The target is a DUF1257 domain-containing protein from Archaeoglobales.

Target sequence: MFKYVLDRVYTMSHISVFRTKIVNPNKQLVSQVMQALAQQLNARLLINQSYRDKYVTVNADYILVLPNGRAIGVNVGDVLKIVGDSYGWHSQYQQLQQQIVQTYVHFALLQQLQQMGYQLTNVQQLENGAIVGEVIKYG

Starting binder sequence: MTERIRLVKTKDNISLYVRYDGDKEKKYDVELVTDNGGVLLKATRDDDDDDEYIVFFDTKSKEASKYFSLFLILLLL

Here is the predicted structure of the unmutated complex.
């Protein structure tokens, strides 16, 4: 089972900032992660903007606006931080937090394999939501 | 020798499917284990529940690729 522990940094009004364990995140990978999740979740991706829903204004480097009108954002700094308000949708919000980190690890592993000499041959998102990356290395 | 890896992320896990030419594909489930310096990855083979492999993946350091290479070698033995 794939599990993450997130450290809460602080809460302002309903906004919470959670510190992930992803240190010195690669901004290009984060962009790929947020784009993949936007497609998977049928969400709108906002970049370097703010978004106001019924309760709060979220300001972050990347923001996913979900079909339910709520939003979750990420900030790329010394660590990857997740910014948003879970009020009224806590279970789904926590699942999204986990999906962001898991998808980042997936793409980071693919990037690491490429750095080791594997060549990327396929990346696709399956109908069931799975993300597949394929690499090959010749001896 | 050609090595093929499929990295599959589902809702609940990340799996590696590793194949050499002419051999059957082997599946390894990956468990994320985090610490202060980066991401630690644990993998166990489906056909051998007692085998656990721990890989340190530090996004700050080139040394991460060295440990990940050792991890992949151990998975193939």

All structures and effects on binding described here are computed estimates, and none has been tested experimentally.

## Trial 1: L7->F/L72->E

L7, in the binder's first strand, touches the target's H106, L109 and L110 and forms a backbone hydrogen bond with G133. L72, in the binder's helix, rests against target L113 and M116.

The pair is predicted to be neutral, and the starting design remains the parent, the best design so far on which new edits are made. The binder shifts: F7 keeps target L110 and G133 but trades H106 and L109 for L120, V132 and E134. E72 finds no lasting partner, as might be expected of a charge facing hydrophobic residues. Gains elsewhere, including a salt bridge from binder R4 to target E134, may offset the losses.

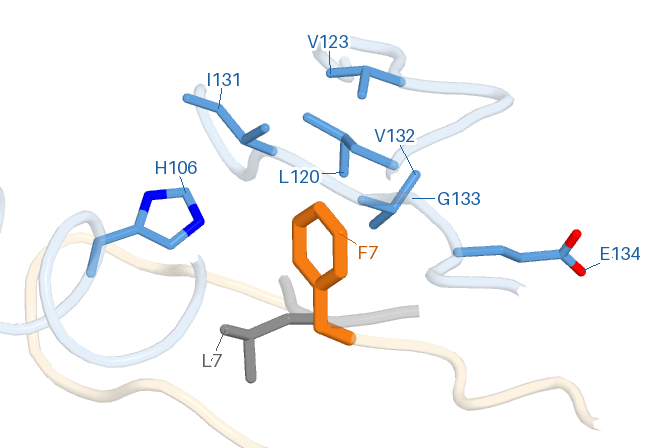
L7->F near target H106, L120 and V132 to E134, with the old side chain gray, the new one orange and target residues blue. Only one of the repeated predictions is pictured each time, with dashes for its possible hydrogen bonds; the description keeps to bonds found in a majority of the models.

## Trial 2: E3->D/L32->I

Binder E3 hydrogen-bonds to target Y118 and pairs with the backbone of K137. L32, in the third strand, only grazes target V101 and V105.

These edits are predicted to be very harmful and are dropped. The variant cannot be placed reliably on the target. Aspartate may be too short to reach Y118, and it favors strands less than glutamate does, but I32 could also be responsible.

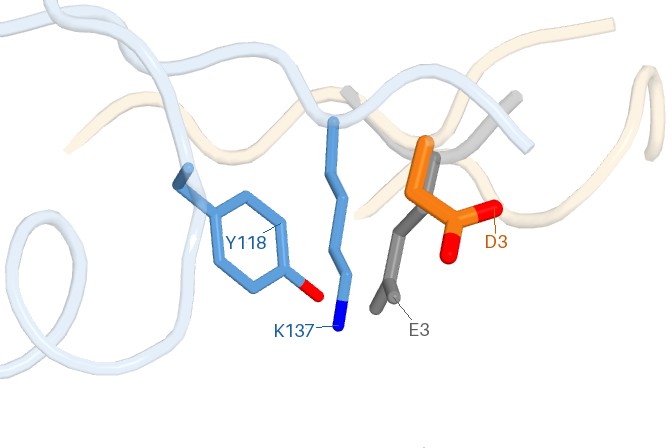
E3->D beside target Y118 and K137.

## Trial 3: E3->Q/G38->Q

Binder E3 again starts out bonded to target Y118 and K137, while G38, in the fourth strand, brushes target K21.

The variant scores above the parent and replaces it. Q3 keeps both hydrogen bonds and also lies against the Y118 ring, whereas Q38 has no consistent contact. An uncharged side chain with glutamate's reach plausibly suits that tyrosine. Contacts also rearrange elsewhere, with binder F68 gaining target A108 and F57 losing it, so Q3 cannot take sole credit.

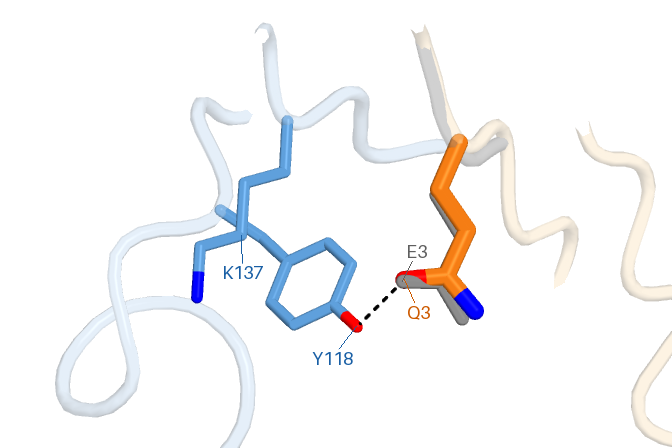
E3->Q with target Y118 and K137.

## Trial 4: K9->N/I14->L

Binder K9 lies among target Q102, T103, H106 and I131, hydrogen-bonding to T103 and the I131 backbone. I14, in the second strand, touches target V105 and H106.

This combination is predicted to destabilize the complex severely, so the parent stays. N9 preserves the hydrogen bonds but no longer packs against T103 or I131, and L14 loses V105. Lysine's long hydrocarbon stem probably fills space that asparagine cannot, though either loss could matter.

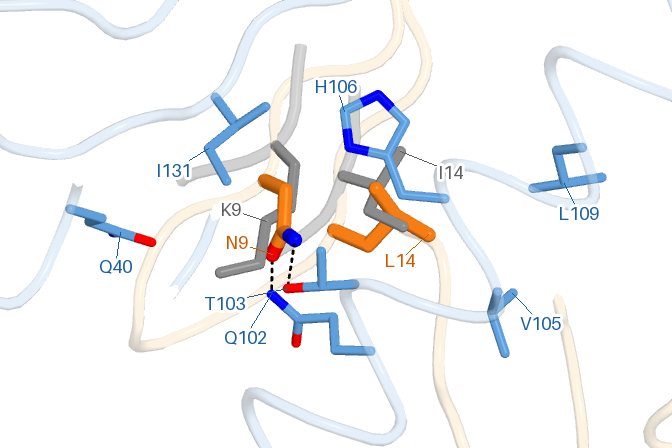
K9->N/I14->L near target Q102, T103, V105, H106 and I131.

## Trial 5: I5->V/K60->N

In the binder's first strand, I5 contacts target L113, Y118 and V135 and pairs with the V135 backbone. K60, in a loop, has no regular partner in this parent.

The result scores far below the parent and is discarded. No dependable binding geometry emerges. Valine is only one carbon smaller than isoleucine and K60 has little to lose, so the contacts do not explain a drop this large.

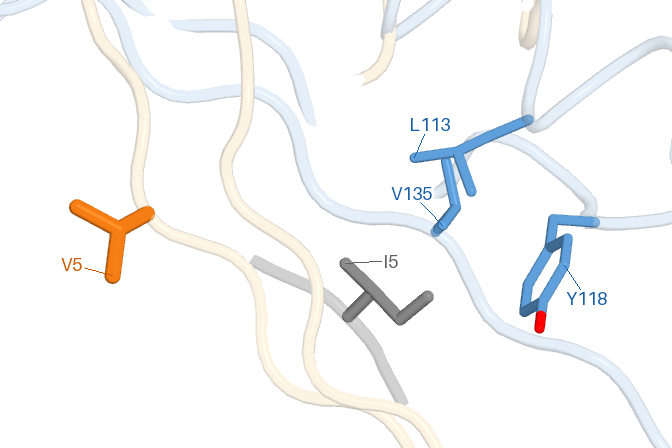
I5->V overlaid on the parent's pose, with target L113, Y118 and V135.

## Trial 6: N36->D/L41->V

The binder's loop residue N36 makes no sustained target contact, and L41, in the fourth strand, just reaches target V105.

The edits are predicted to be strongly deleterious and are not kept. The model gives no trustworthy arrangement of the two chains. The added charge or the smaller hydrophobic side chain might disturb the binder's own fold, but the interface offers no clear explanation.

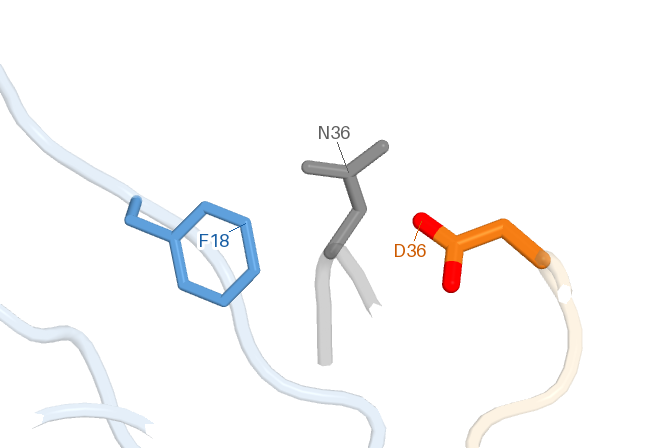
N36->D overlaid on the parent's pose, near target F18.

## Trial 7: T34->D/F57->D

Neither T34, in the binder's third strand, nor F57, in a loop, holds a steady contact with the target in this parent.

Together the aspartates are predicted to be highly harmful, and the parent stands. The binder's placement becomes uncertain. Both positions touch the target in the starting design, so they lie near the interface, where two new charges could be costly to shield from water.

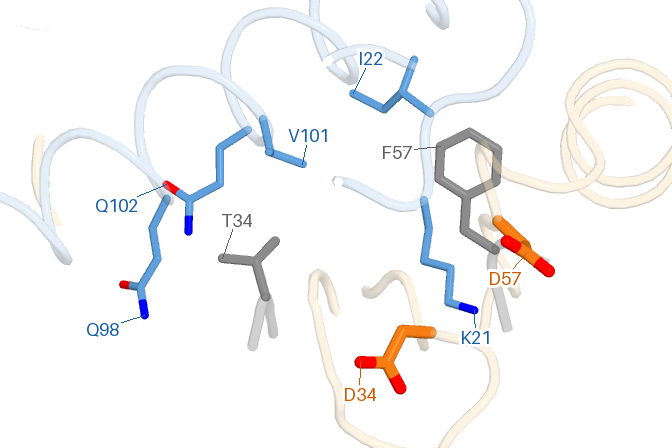
T34->D/F57->D overlaid on the parent's pose, near target K21, I22, Q98, V101 and Q102.

## Trial 8: I5->G/L72->M

Binder I5 sits against target L113, Y118 and V135. L72 meets target L109, Q112, L113 and M116 from the binder's helix.

The variant scores well below the parent, with no convincing docked structure, and is rejected. Glycine is the likelier cause: it removes the side chain from a hydrophobic patch and loosens a strand that pairs with the target. Methionine is a milder substitution, though it is not tested alone.

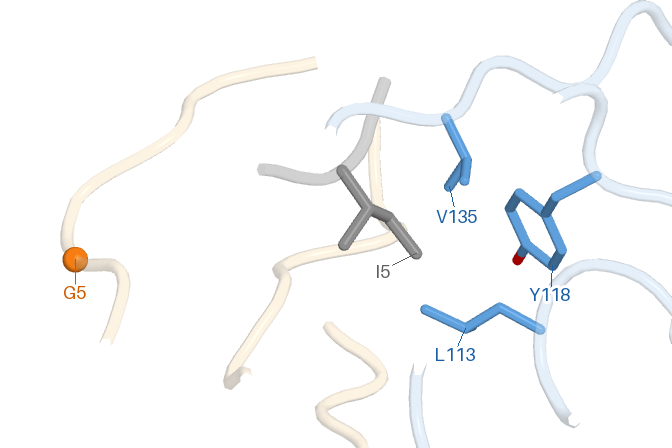
I5->G overlaid on the parent's pose, with target L113, Y118 and V135.

## Trial 9: R6->F/Q38->S

R6, in the binder's first strand, lies across target V132 and E134. Binder Q38 has no persistent contact.

This pair is predicted to destabilize the complex greatly and is set aside. The bound position is unresolved. Arginine can offer its stem to the valine and its charge to the glutamate, a match that phenylalanine probably cannot reproduce. An effect of S38 remains possible.

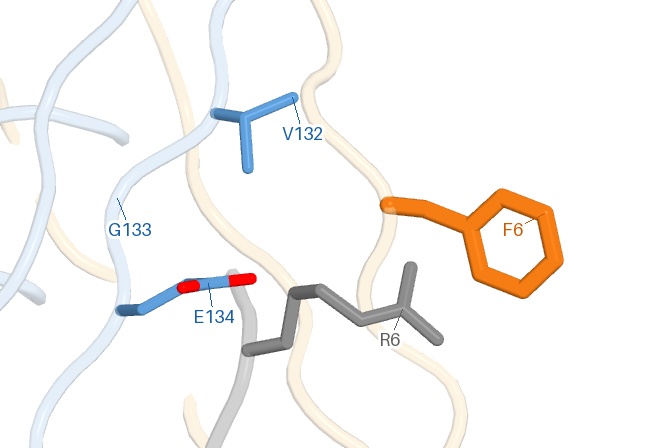
R6->F overlaid on the parent's pose, over target V132, G133 and E134.

## Trial 10: Q3->K/I73->V

Binder Q3 both touches and hydrogen-bonds to target Y118, and pairs with the K137 backbone. I73, in the helix, skims target M116.

The edits are predicted to be harmful, leaving the parent in place. K3 retains the packing and backbone pairing but loses the hydrogen bond to Y118, and V73 has no steady contact. Unlike glutamine or glutamate, lysine cannot accept a hydrogen bond with its side chain, which may account for part of the decline.

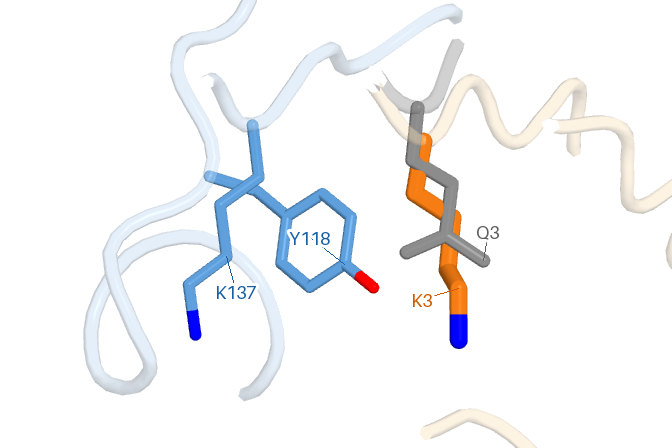
Q3->K beside target Y118 and K137.

## Trial 11: I5->V/G37->D

Binder I5 contacts target L113, Y118 and V135, while the loop residue G37 has no stable target contact.

This combination is predicted to be beneficial and becomes the parent. V5 gives up L113 but keeps Y118, V135 and the backbone pairing, and D37 gains no partner. The contacts do not explain the improvement. Since the same valine appears in trial 5, its outcome seems to depend on the accompanying edit.

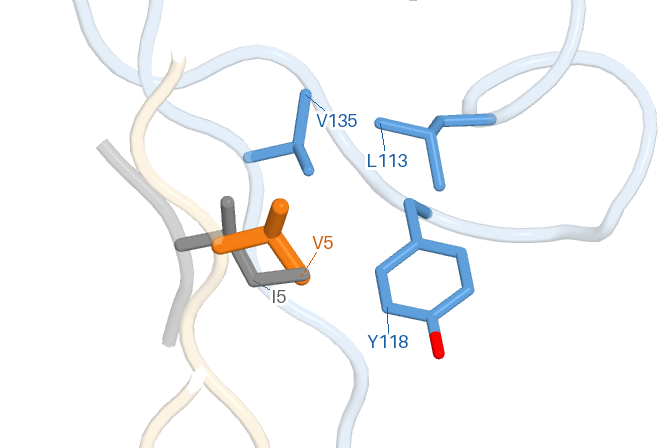
I5->V among target L113, Y118 and V135.

## Trial 12: L7->A/S69->L

Binder L7 rests against target L109 and L110 and pairs with G133. S69, in the helix, hydrogen-bonds to target Q112 and touches M116.

The changes are predicted to be severely deleterious and are dropped. No reliable complex is obtained. Alanine would leave a gap beside the target's leucines, while L69 would add bulk and remove a hydrogen-bonding hydroxyl. Either could be enough.

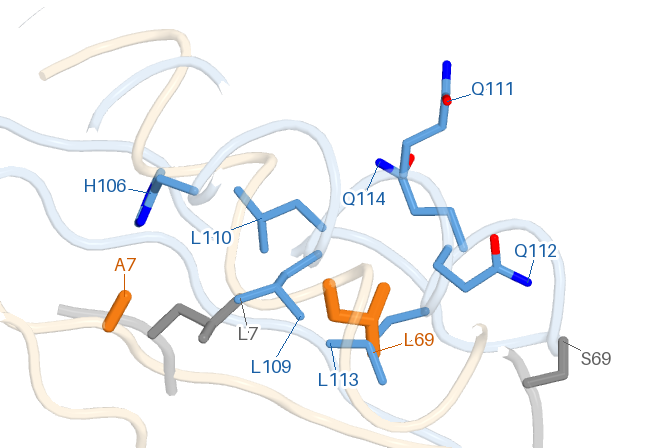
L7->A/S69->L overlaid on the parent's pose, with target H106, L109, L110, Q112 and L113.

## Trial 13: R4->Y/V5->I

These neighbors lie in the binder's first strand, where R4 touches target I136 and V5 touches Y118 and V135.

The variant scores below the parent and is not carried forward. Y4 still meets I136 and I5 regains L113, but binder L76 loses target Y118. Restoring a contact evidently does not guarantee a better prediction. Losing arginine's charge near target E134 may contribute, although the two edits cannot be separated.

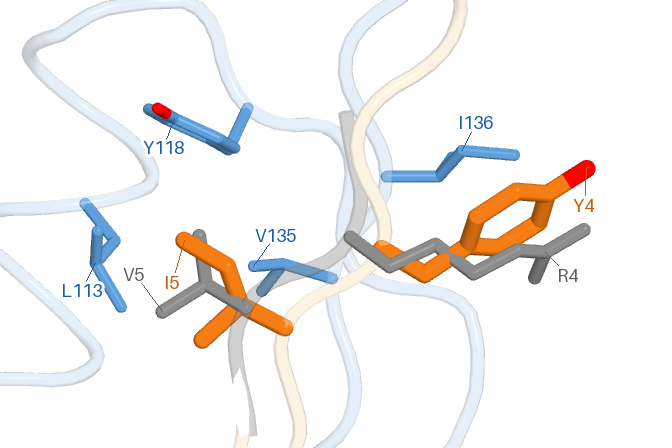
R4->Y/V5->I with target L113, Y118, V135 and I136.

## Trial 14: R6->I/D58->N

Binder R6 spans target V132 and E134. D58, in a loop, touches and hydrogen-bonds to target N24.

The pair is predicted to destabilize the complex, so the parent is retained. I6 contacts only E134, and N58 lets go of N24. A new salt bridge from binder R4 to E134 does not make up the difference. Arginine's reach and aspartate's stronger hydrogen-bond acceptance may both be missed.

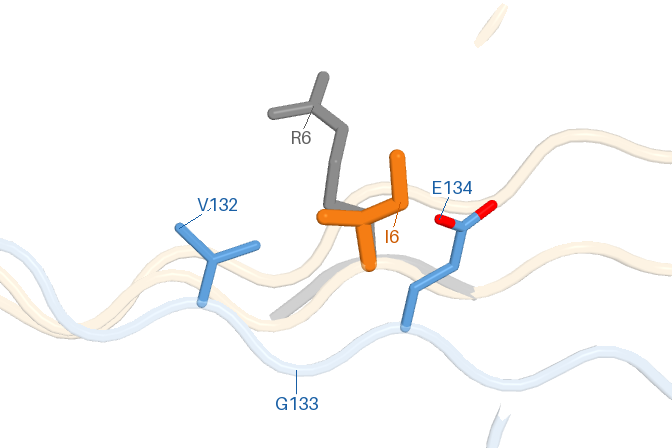
R6->I over target V132, G133 and E134.

## Trial 15: L7->I/K60->N

Binder L7 contacts target L109 and L110 and pairs with G133. In this parent, K60 leans against target N24.

These edits are predicted to be helpful, and both are carried forward. I7 keeps leucine's partners and adds packing and a backbone-mediated hydrogen bond with target H106. N60 hydrogen-bonds to N24 and also touches N26. Isoleucine's branched shape suits a strand, and a small amide plausibly fits this asparagine-rich loop. N60 also appears in trial 5, so any benefit from it seems to depend on context.

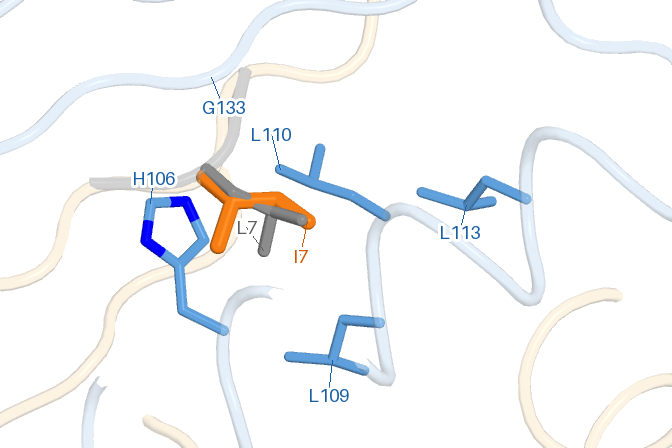
L7->I among target H106, L109, L110, L113 and G133.

## Trial 16: K9->N/T59->V

Binder K9 lies against target Q102, T103, H106 and I131. T59, in a loop, touches and hydrogen-bonds to target Y104.

The variant scores far below the parent and is discarded. Its position on the target is unclear. Valine has threonine's shape but lacks its hydroxyl, and asparagine probably sacrifices the packing at position 9, as in trial 4.

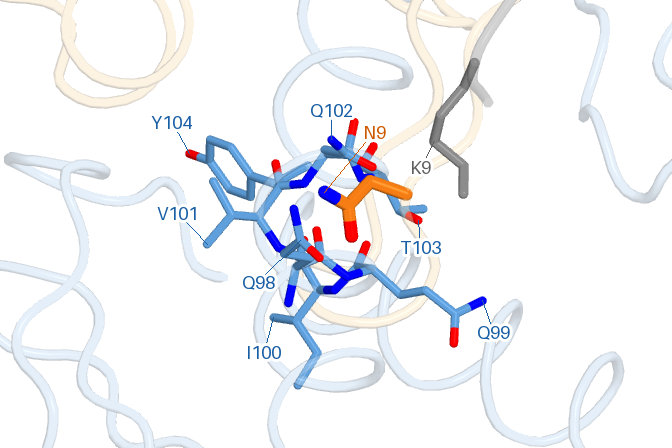
K9->N overlaid on the parent's pose, beside target Q98 to Y104.

## Trial 17: R6->K/F57->V

Binder R6 covers target V132 and E134, and F57 now nestles against target Y104, V105 and A108.

This pair is predicted to be very harmful, and the parent stays. K6 keeps both of arginine's partners, whereas V57 loses its hold on the target and neighboring binder D58 loses N24. That pattern points to the missing aromatic ring as the larger problem, without clearing K6.

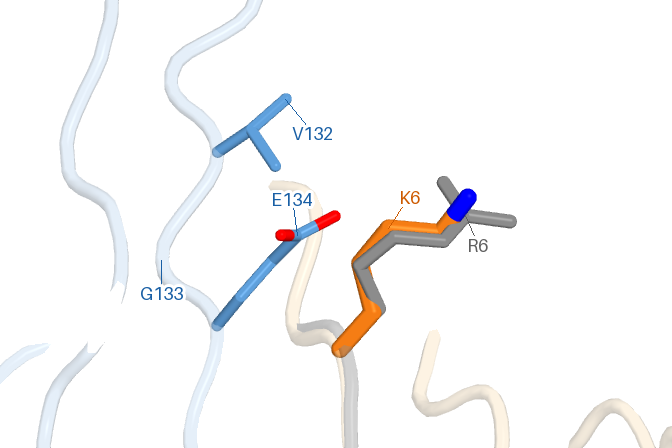
R6->K over target V132, G133 and E134.

## Trial 18: K9->N/S65->R

Binder K9 again contacts target Q102, T103, H106 and I131. S65, in the helix, hydrogen-bonds to target Q112.

The edits are predicted to destabilize the complex sharply and are rejected. No credible docking results. Arginine may crowd Q112 where serine fits. N9 has now accompanied a large drop with three different partner edits, which implicates it even though it is never tested alone.

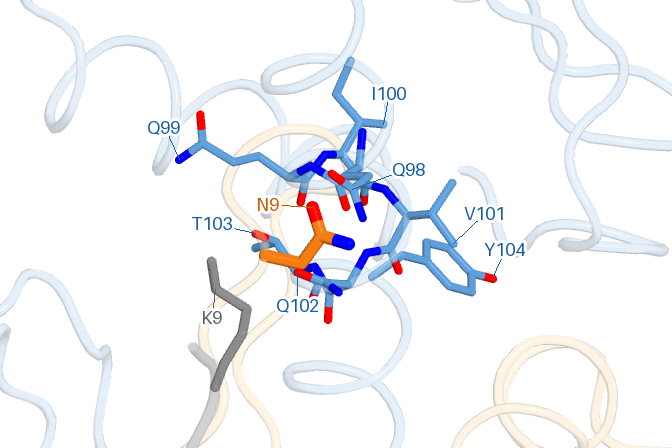
K9->N overlaid on the parent's pose, along target Q98 to Y104.

## The final design

The best design overall comes from trial 15 and carries E3->Q/I5->V/L7->I/G37->D/G38->Q/K60->N. It scores far above the starting design, and its interface is predicted with confidence.

Final binder sequence: MTQRVRIVKTKDNISLYVRYDGDKEKKYDVELVTDNDQVLLKATRDDDDDDEYIVFFDTNSKEASKYFSLFLILLLL

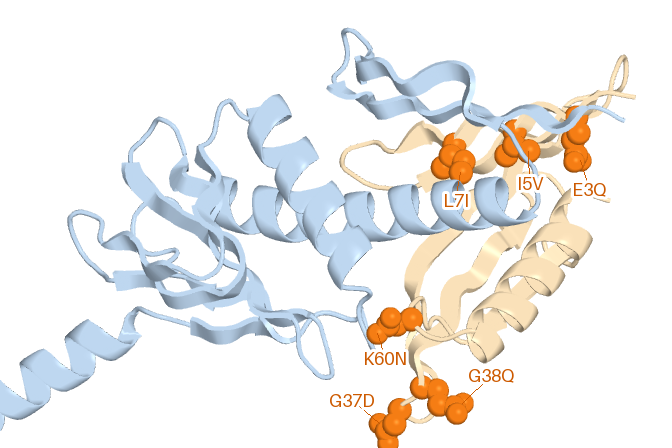
The final complex, with the target pale blue, the binder pale orange and side chains that differ from the start shown as orange spheres.

## What the predictions favor

The predictions favor a binder strand that pairs with the target's backbone at I131, G133, V135 and K137. Along it, binder position 3 suits a glutamine that can bond to target Y118. Positions 5 and 7 suit branched hydrophobic side chains, with valine against target Y118 and V135 and isoleucine against H106, L109 and L110. Long, basic side chains are favored at position 6, where arginine crosses target V132 and E134, and at position 9, where lysine fits between the target's helix and I131.

The target's helix draws hydrophobic contacts from binder I14, F57, F68 and L72, across a surface running from Q102 to M116. Small polar binder residues line the edges: D58 and N60 bond to target N24, T59 to Y104, and S65 and S69 to Q112.

The changes to avoid are asparagine at binder position 9, glycine at 5, alanine at 7, hydrophobic replacements at 6, aspartate or lysine at 3, and loss of the ring at 57. Bulky replacements for the helix serines are also suspect. Because every trial pairs two edits, these preferences are inferences, and even a conservative swap can fare differently with a different partner.